Side-chain changes in a minibinder for a bacterial DNA repair methyltransferase

The starting design is a helical minibinder of 78 residues, modelled with its first two helices lying against bacterial methylated-DNA--protein-cysteine methyltransferase. All structures here are computed, and the effect of each change on binding is likewise a model's estimate rather than a measurement.

Target sequence: MIETRLFLETLPTPTGLLRIVTDERETIRLLDWGAADDPADLRRRLPLGVGRLRLEARRAPSPARGAVDAYFNGDAAALDALAVETGGSVFQRQVWAALRTIPAGATVSYGEIARRIGAAGAARAVGLANNRNPIVLVIPCHRVIGADGALVGYGGGLERKLWLLRHEGALL

Starting design: MTFIELAFEYYKDMKKNPPPEAEREALKEAAEDRIEQLEAIGDEEFEEEIAQLKAFAEALENGEINELMDEYLEDFLQ

Structure prediction before any mutation:
């Protein structure tokens, strides 16, 4: 059985405590607002395909942590080049890749994301994929809104979504 | 909002706004992916969520109206 070594760290932010899980190549496997460091909870949130996990506390801050810190300090583009590994279905990965093309300060509708990935009419399916995003901020699911401006479907909660959009200058 | 809560909201909406075939397939795939994830953990804590997601996927396969999913939705709203 192949064992995947993963490294856990946390970062306090204006939106709450973020958990960051990276692998030996510094690829981000999870980034979320978890309630506590709990191996069972982390396993529930990690994508399929990681197999047997060896979760270790990270000794030195990752490049991902530094980039996230820079993002909260006003460098909205700091996250653009970070490597991610999400797992997930083909459709989910198409959605998450499309999300990464939305620049800070912009928003896109669920329907437009559906159109961009060749699945016109699948806005609710985009919503479910958006909700399942394992790597918040870097995959900017908060930048997707309803056609009428509705802020539904965001797994991190509406207050966080509003905060992030204001932080990026997409809302006043 | 959790994945299962959002699935319930979409089921409610789909009864009024039926999904096109492409969306139906994508929603079913999303539910099946979540089911597979929860089953791989193997914790009995997730048995109810797995059952609810299976009903959701079945409703998508057989149409938007499903008596079992309707029952789950009613319980969820209470």
């Amino acid at each position: 059985m192949i064992e995947t070594r993963l490294f856990l760290e946390t970062l306090p932010t204006p939106t709450g405590l973020l958990r960051i899980v990276t692998d030996e190549r510094e690829t981000i496997r999870l980034l979320d607002w978890g309630a506590a460091d709990d191996p069972a909870d982390l396993r529930r949130r990690l994508p399929l395909g990681v197999g047997r996990l060896r979760l270790e506390a990270r000794r030195a801050p990752s490049p991902a942590r530094g980039a996230v810190d820079a993002y909260f300090n006003g460098d909205a583009a700091a996250l653009d080049a970070l490597a991610v590994e999400t797992g997930g279905s083909v459709f989910q990965r198409q959605v998450w890749a499309a999300l990464r093309t939305i620049p800070a300060g912009a928003t896109v509708s669920y329907g437009e994301i559906a159109r961009r990935i060749g699945a016109a009419g699948a806005a609710r399916a985009v919503g479910l994929a958006n909700n399942r995003n394992p790597i918040v901020l870097v995959i900017p699911c908060h930048r997707v809104i309803g056609a009428d401006g509705a802020l539904v479907g965001y797994g991190g909660g509406l207050e966080r979504k509003l905060w992030l959009l204001r932080h990026e200058g997409a809302l006043l | 909002m959790t994945f299962i809560e959002l699935a319930f909201e979409y089921y409610k909406d789909m009864k009024k706004n039926p999904p096109p075939e492409a969306e139906r397939e994508a929603l079913k795939e999303a539910a099946e992916d979540r089911i597979e994830q929860l089953e791989a953990i193997g914790d009995e804590e997730f048995e109810e969520e797995i059952a609810q997601l299976k009903a959701f996927a079945e409703a998508l396969e057989n149409g938007e109206i499903n008596e079992l999913m309707d029952e789950y939705l009613e319980d969820f709203l209470q």

The binder's Phe3, Leu6, Tyr10 and Leu27 gather around Leu128 on a target helix. On one side of this patch, target Arg124 forms salt bridges with binder Asp13 and Glu23; on the other, target Arg132 lies close to binder Arg34. The binder's second helix also passes target Ser89, Phe91, Leu48 and Arg43, while its third reaches target Arg44. Each variant is compared with the incumbent, the best design up to that point.

The first variant, A30Q/Q37H, is expected to help. Both changes lie in the second helix. Where Ala30 only grazes target Leu128, Gln30 rests against Gln92, Leu128 and Ala129 and hydrogen bonds to the backbone of Ala125 and Ala129. Binder His37 stays against target Leu48 but gives up the glutamine's hydrogen bonds to Leu46 and Arg132. The better filling at position 30 plausibly outweighs that loss, and both changes are carried forward.

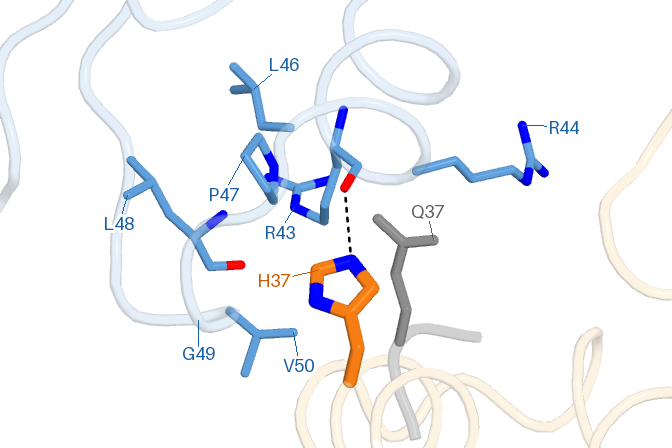
Q37H near target Leu46 and Leu48, with the old side chain in gray, the new one in orange and target residues in blue. Throughout, dashed lines are the polar contacts of just the one model drawn; the discussion ignores those that don't recur across predictions.

L6K/D33N/R34E/E36A is expected to hurt greatly. In the incumbent, Leu6 lies against target Leu128 and Asn131, Asp33 meets target Gly88 and Ser89, and Arg34 bonds to the backbone of target Arg44; Glu36 has no lasting partner. The variant cannot be placed reliably, so its contacts are unknown. A lysine may be costly beside the hydrophobic patch, but the four changes cannot be separated.

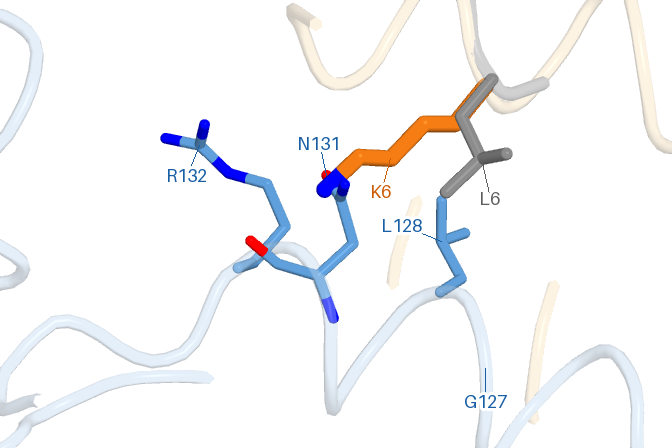
L6K, with the variant superimposed on the incumbent's pose, near target Leu128 and Asn131.

Together, the changes A7S/E29Q/R34Y/H37R are expected to hurt severely. Tyr34 trades the backbone bond with target Arg44 for a hydrogen bond to Arg132, and position 37 shifts from target Leu48 to Pro47. Gln29 keeps a bond to the backbone of target Phe91 but leaves Ser89, while position 7 remains marginal. Binder Tyr10 also shifts its contacts, and Gln30 loses its bond to target Ala129, which suggests a cost spread across the interface.

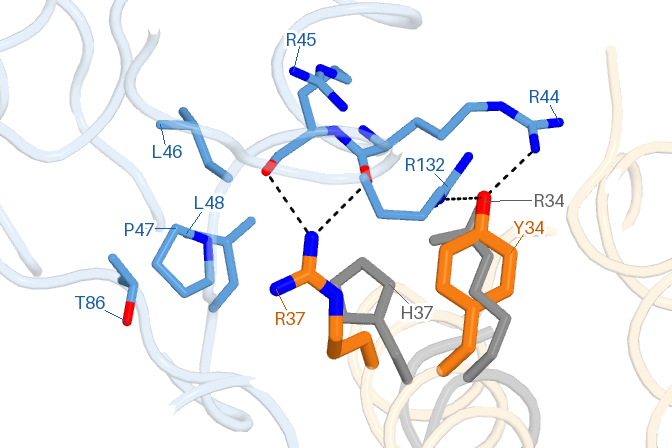
H37R and R34Y among target Arg44, Pro47, Leu48 and Arg132.

With E29D/I41V, little difference is expected, and the incumbent stays. The shorter Asp29 hydrogen bonds to target Ser89 and the backbone of Val90 and Phe91, at the start of a helix where exposed amide groups suit a carboxylate. Val41, however, nearly loses touch with target Arg43, and binder Leu27 comes away from target Leu128. The gains and losses may simply cancel.

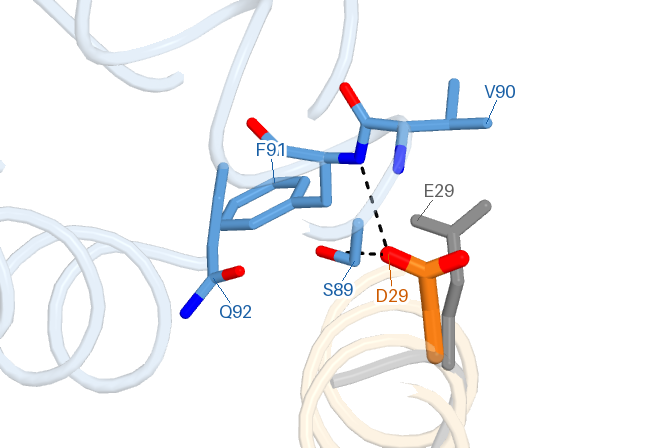
E29D beside target Ser89, Val90 and Phe91.

The pair A26G/E29K is expected to hurt a great deal. Gly26 lacks the methyl group that sits against target Phe91, and Lys29 loses the backbone bond to that residue, only brushing Ser89. Glycine tends to destabilize a helix, and a positive charge is poorly matched to the amino end of the target's helix, so either change could contribute.

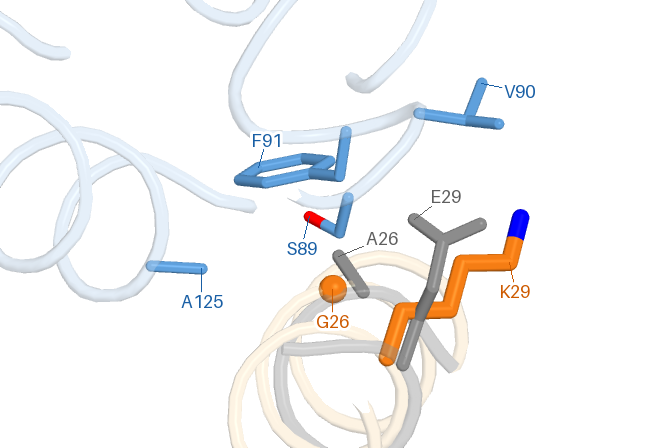
E29K and A26G near target Ser89 and Phe91.

F3D/N17Y/E23D/L27E is expected to hurt badly. Asp23 preserves the glutamate's contacts, and Asp3 and Glu27 add salt bridges to target Arg132 and Arg124, respectively. Yet target Leu128 loses contact with binder Phe3 and Gln30 and now has a carboxylate against it, while Tyr17 drops the loop's backbone bond to target Arg124. The likely lesson is that extra charge pairs do not repay stripping nonpolar cover from this patch.

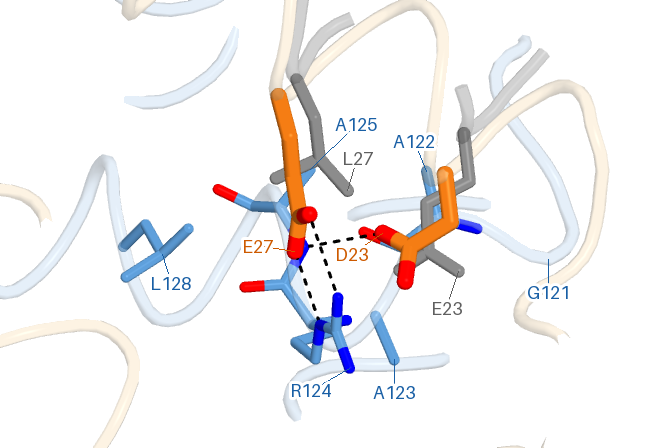
E23D and L27E beside target Arg124, Ala125 and Leu128.

The variant P19A/R34E is expected to help. Loop position 19 scarcely reaches target Arg124 as either proline or alanine. At position 34, the backbone bond to target Arg44 disappears, but a positive charge close to target Arg132 is replaced by a glutamate that forms a salt bridge with it. Turning repulsion into attraction is the likelier explanation, although an effect of the loop is not excluded. Both changes join the incumbent.

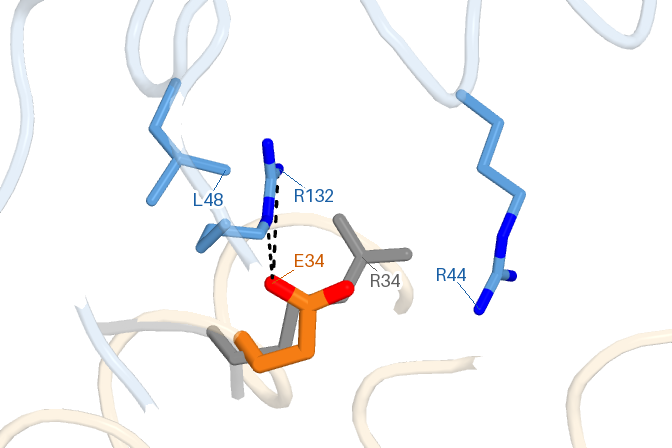
R34E with target Arg44, Leu48 and Arg132.

Introducing two arginines, E29R/L38R, is expected to hurt considerably. Arg29 abandons the glutamate's hydrogen bond and contact with target Ser89 and finds no replacement. Leu38 lies against target Arg44, whereas Arg38 brings a like charge near it. This arginine-rich surface appears to resist added positive charge.

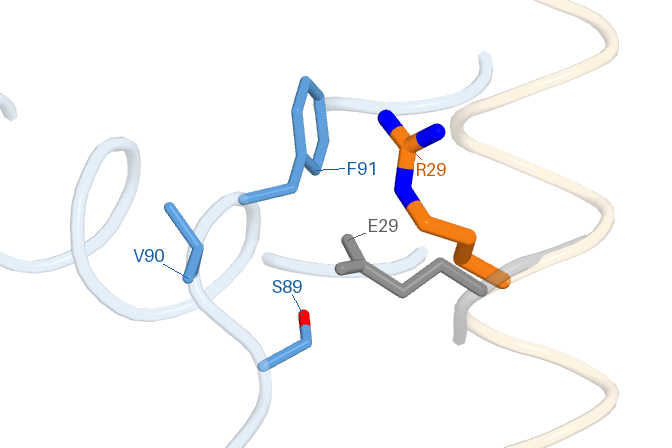
E29R near target Ser89, Val90 and Phe91.

E9Q/M14Y is expected to hurt. Position 9 has no stable partner in either form, but Met14 leans on target Arg124 and Tyr14 does not. Binder Tyr10 also leaves that arginine in favor of target Gly127 and Asn131, and the backbone bonds from binder Met1 and Phe3 to Asn131 vanish. The first helix seems to settle less favorably.

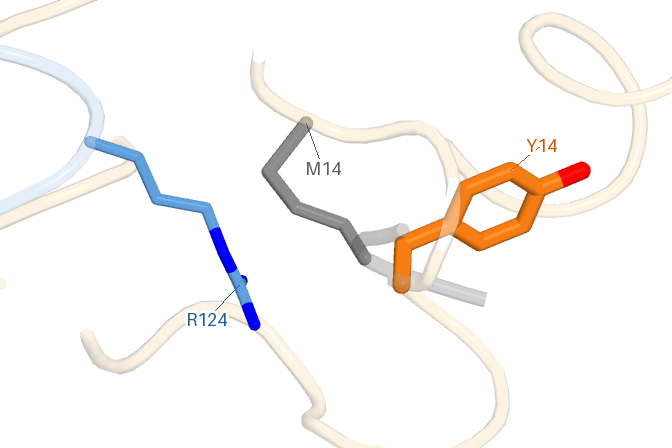
M14Y beside target Arg124.

In the third helix, F46I/E49R is expected to hurt. The incumbent holds target Arg44 with the ring of Phe46 and a salt bridge from Glu49, and neither replacement maintains contact with the target. Binder Ile41 moves from target Arg43 to Arg44, apparently without making up the loss. An aromatic ring and a carboxylate both complement arginine, so both may matter.

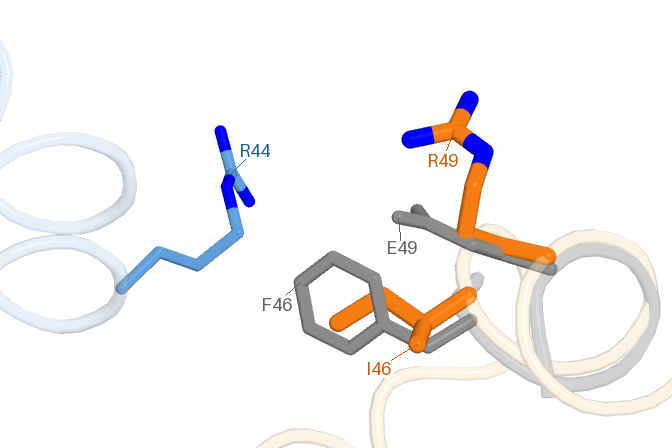
F46I and E49R around target Arg44.

Combining F3W/E23M is expected to hurt substantially. Glu23 accepts hydrogen bonds from the backbone of target Ala123, Arg124 and Ala125, capping the start of that helix, and also pairs with the Arg124 side chain. Met23 occupies the same area but does neither. Trp3 keeps contact with target Arg132 while losing Leu128 and the backbone bond to Asn131. The missing cap is a probable cause, though the larger ring may share responsibility.

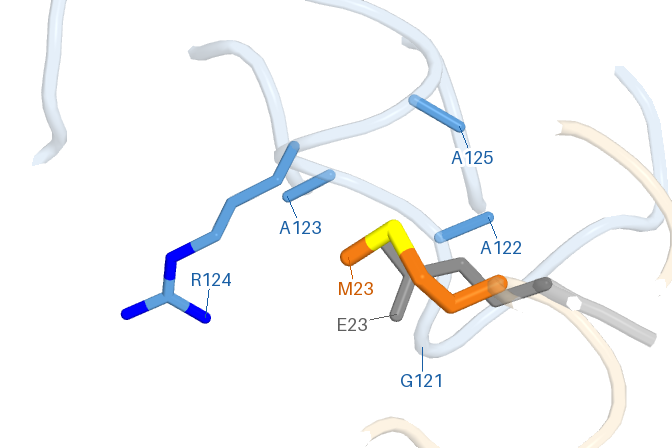
E23M beside target Ala122, Ala123, Arg124 and Ala125.

Taken together, L6A/A7V/A22I/D33N is expected to help. Ala6 largely withdraws from target Leu128 and Asn131, but the neighboring Val7 now meets Leu128 properly. Ile22 reaches target Ala119, where alanine has no consistent contact. Asn33 lies along target Gly88 and Ser89 without the aspartate's backbone bond, and binder Glu29 gains one to target Val90. The new nonpolar contacts may account for the benefit, though no change is tested alone. All four pass into the incumbent.

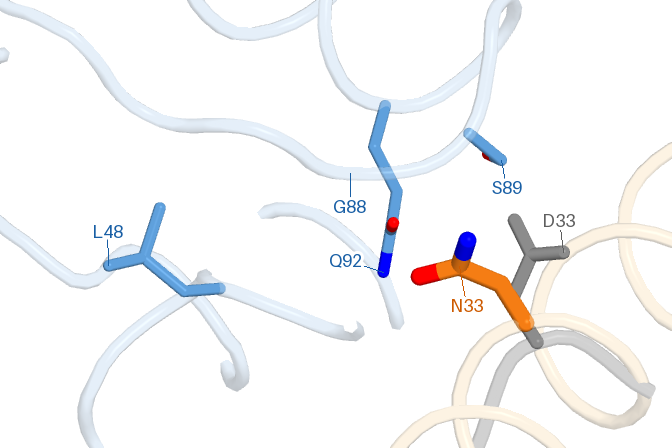
D33N near target Gly88, Ser89 and Gln92.

A26R/E29Y is expected to hurt sharply. The incumbent fits the small Ala26 against target Phe91 and directs Glu29 toward the backbone of target Val90 and Phe91. No dependable arrangement emerges for the variant, so it is only an inference that two bulky side chains crowd this close approach.

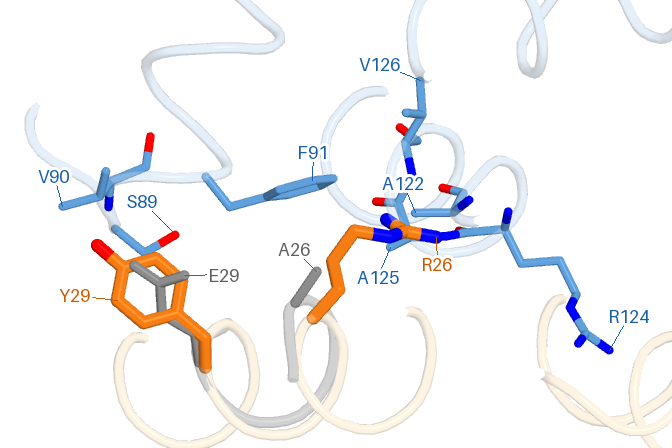
A26R and E29Y, overlaid on the incumbent's pose, near target Ser89, Phe91 and Ala125.

The combination F3Q/E23S/E29D/H37S is expected to hurt greatly. It removes the ring that covers target Leu128, the glutamate that caps the helix at target Ala123, and a histidine that by now bonds to the backbone of target Arg43, Arg44 and Leu46. The variant's position on the target is too uncertain to interpret. Since Asp29 is tolerated in an earlier variant, suspicion falls mainly on the other three changes.

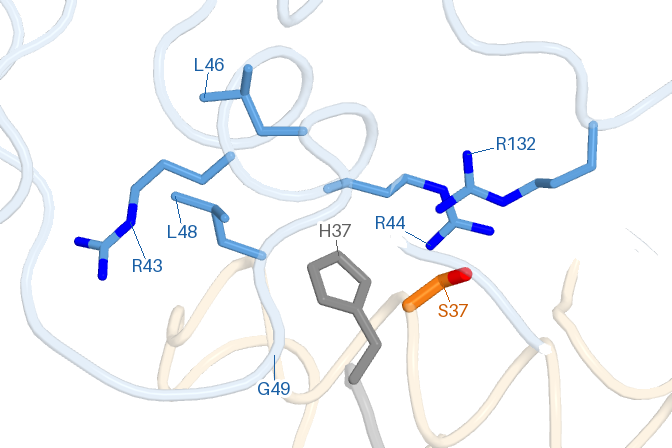
H37S, overlaid on the incumbent's pose, among target Arg43, Arg44, Leu46 and Leu48.

No appreciable effect is expected from I22V/E29V, which is not carried forward. Val22 retains contact with target Ala119 and adds Gly121, while Val29 forfeits the backbone bonds to target Val90 and Phe91. Either those bonds contribute little or Val22 compensates for them. An acid at position 29 thus appears dispensable, and the earlier losses involving it may reflect added bulk, positive charge or the accompanying changes.

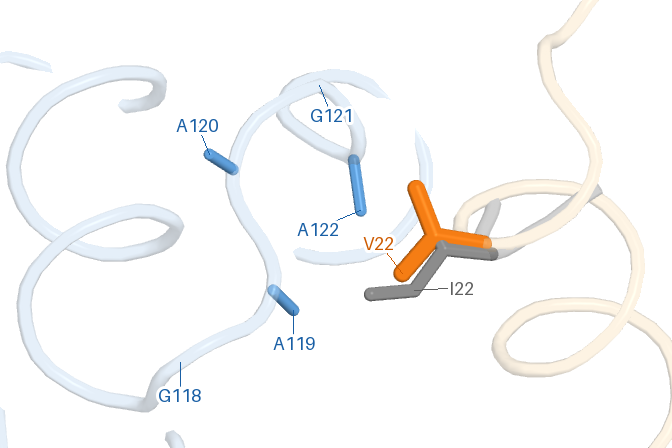
I22V beside target Ala119 and Gly121.

E9D/I22R is expected to hurt. Glu9, which in this incumbent rests on target Val152, becomes an aspartate that hardly reaches it. Arg22 stays against target Ala119 and adds a bond to the backbone of Gly118. Elsewhere several hydrogen bonds appear or shift, but binder Phe3 parts from target Arg132 and binder Leu27 from target Leu128. The new polar contacts seem not to offset the looser central packing.

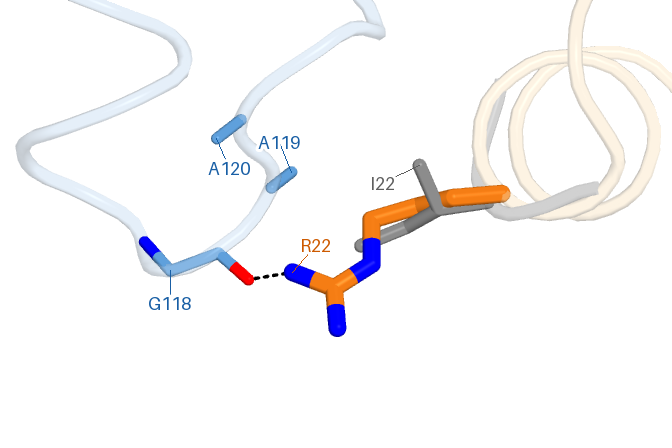
I22R near target Gly118, Ala119 and Ala120.

The best design overall therefore carries L6A/A7V/P19A/A22I/A30Q/D33N/R34E/Q37H, a set of changes expected to help greatly relative to the start.

Final design: MTFIEAVFEYYKDMKKNPAPEIEREALKEQAENEIEHLEAIGDEEFEEEIAQLKAFAEALENGEINELMDEYLEDFLQ

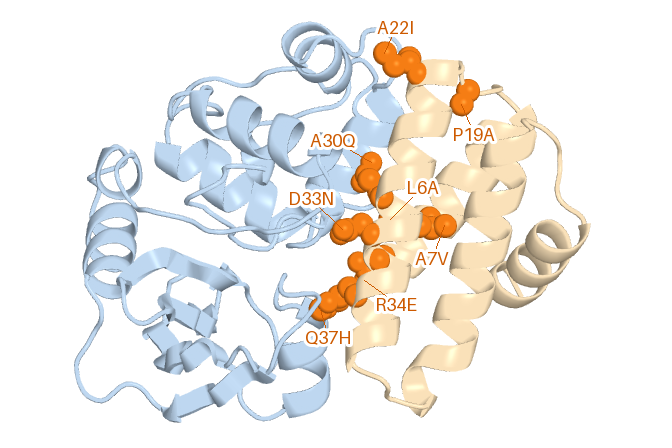
The final complex, with the target in pale blue, the binder in pale orange and side chains that differ from the start as orange spheres.

The predictions favor a binder that surrounds target Leu128 with hydrophobic and aromatic side chains, here Phe3, Val7, Tyr10 and Leu27. Around that patch they favor polar groups that engage the target's backbone: an acid at binder position 23 to cap a helix, glutamine at 30 to reach target Ala125 and Ala129, and histidine at 37 near target Leu46. The target's arginines are best met with complementary partners, namely Asp13 and Glu23 for Arg124, Glu34 for Arg132, and Phe46 and Glu49 for Arg44. A branched nonpolar residue suits binder position 22 and alanine suits 26, while 29 accepts glutamate, aspartate or valine in the combinations tried.

Because every variant combines changes, these assignments remain inferences. On that basis, the predictions favor keeping charged side chains off the hydrophobic patch, avoiding positive charge at binder positions 29, 34, 38 and 49, avoiding both glycine and bulk at 26, and preserving the carboxylate at 23.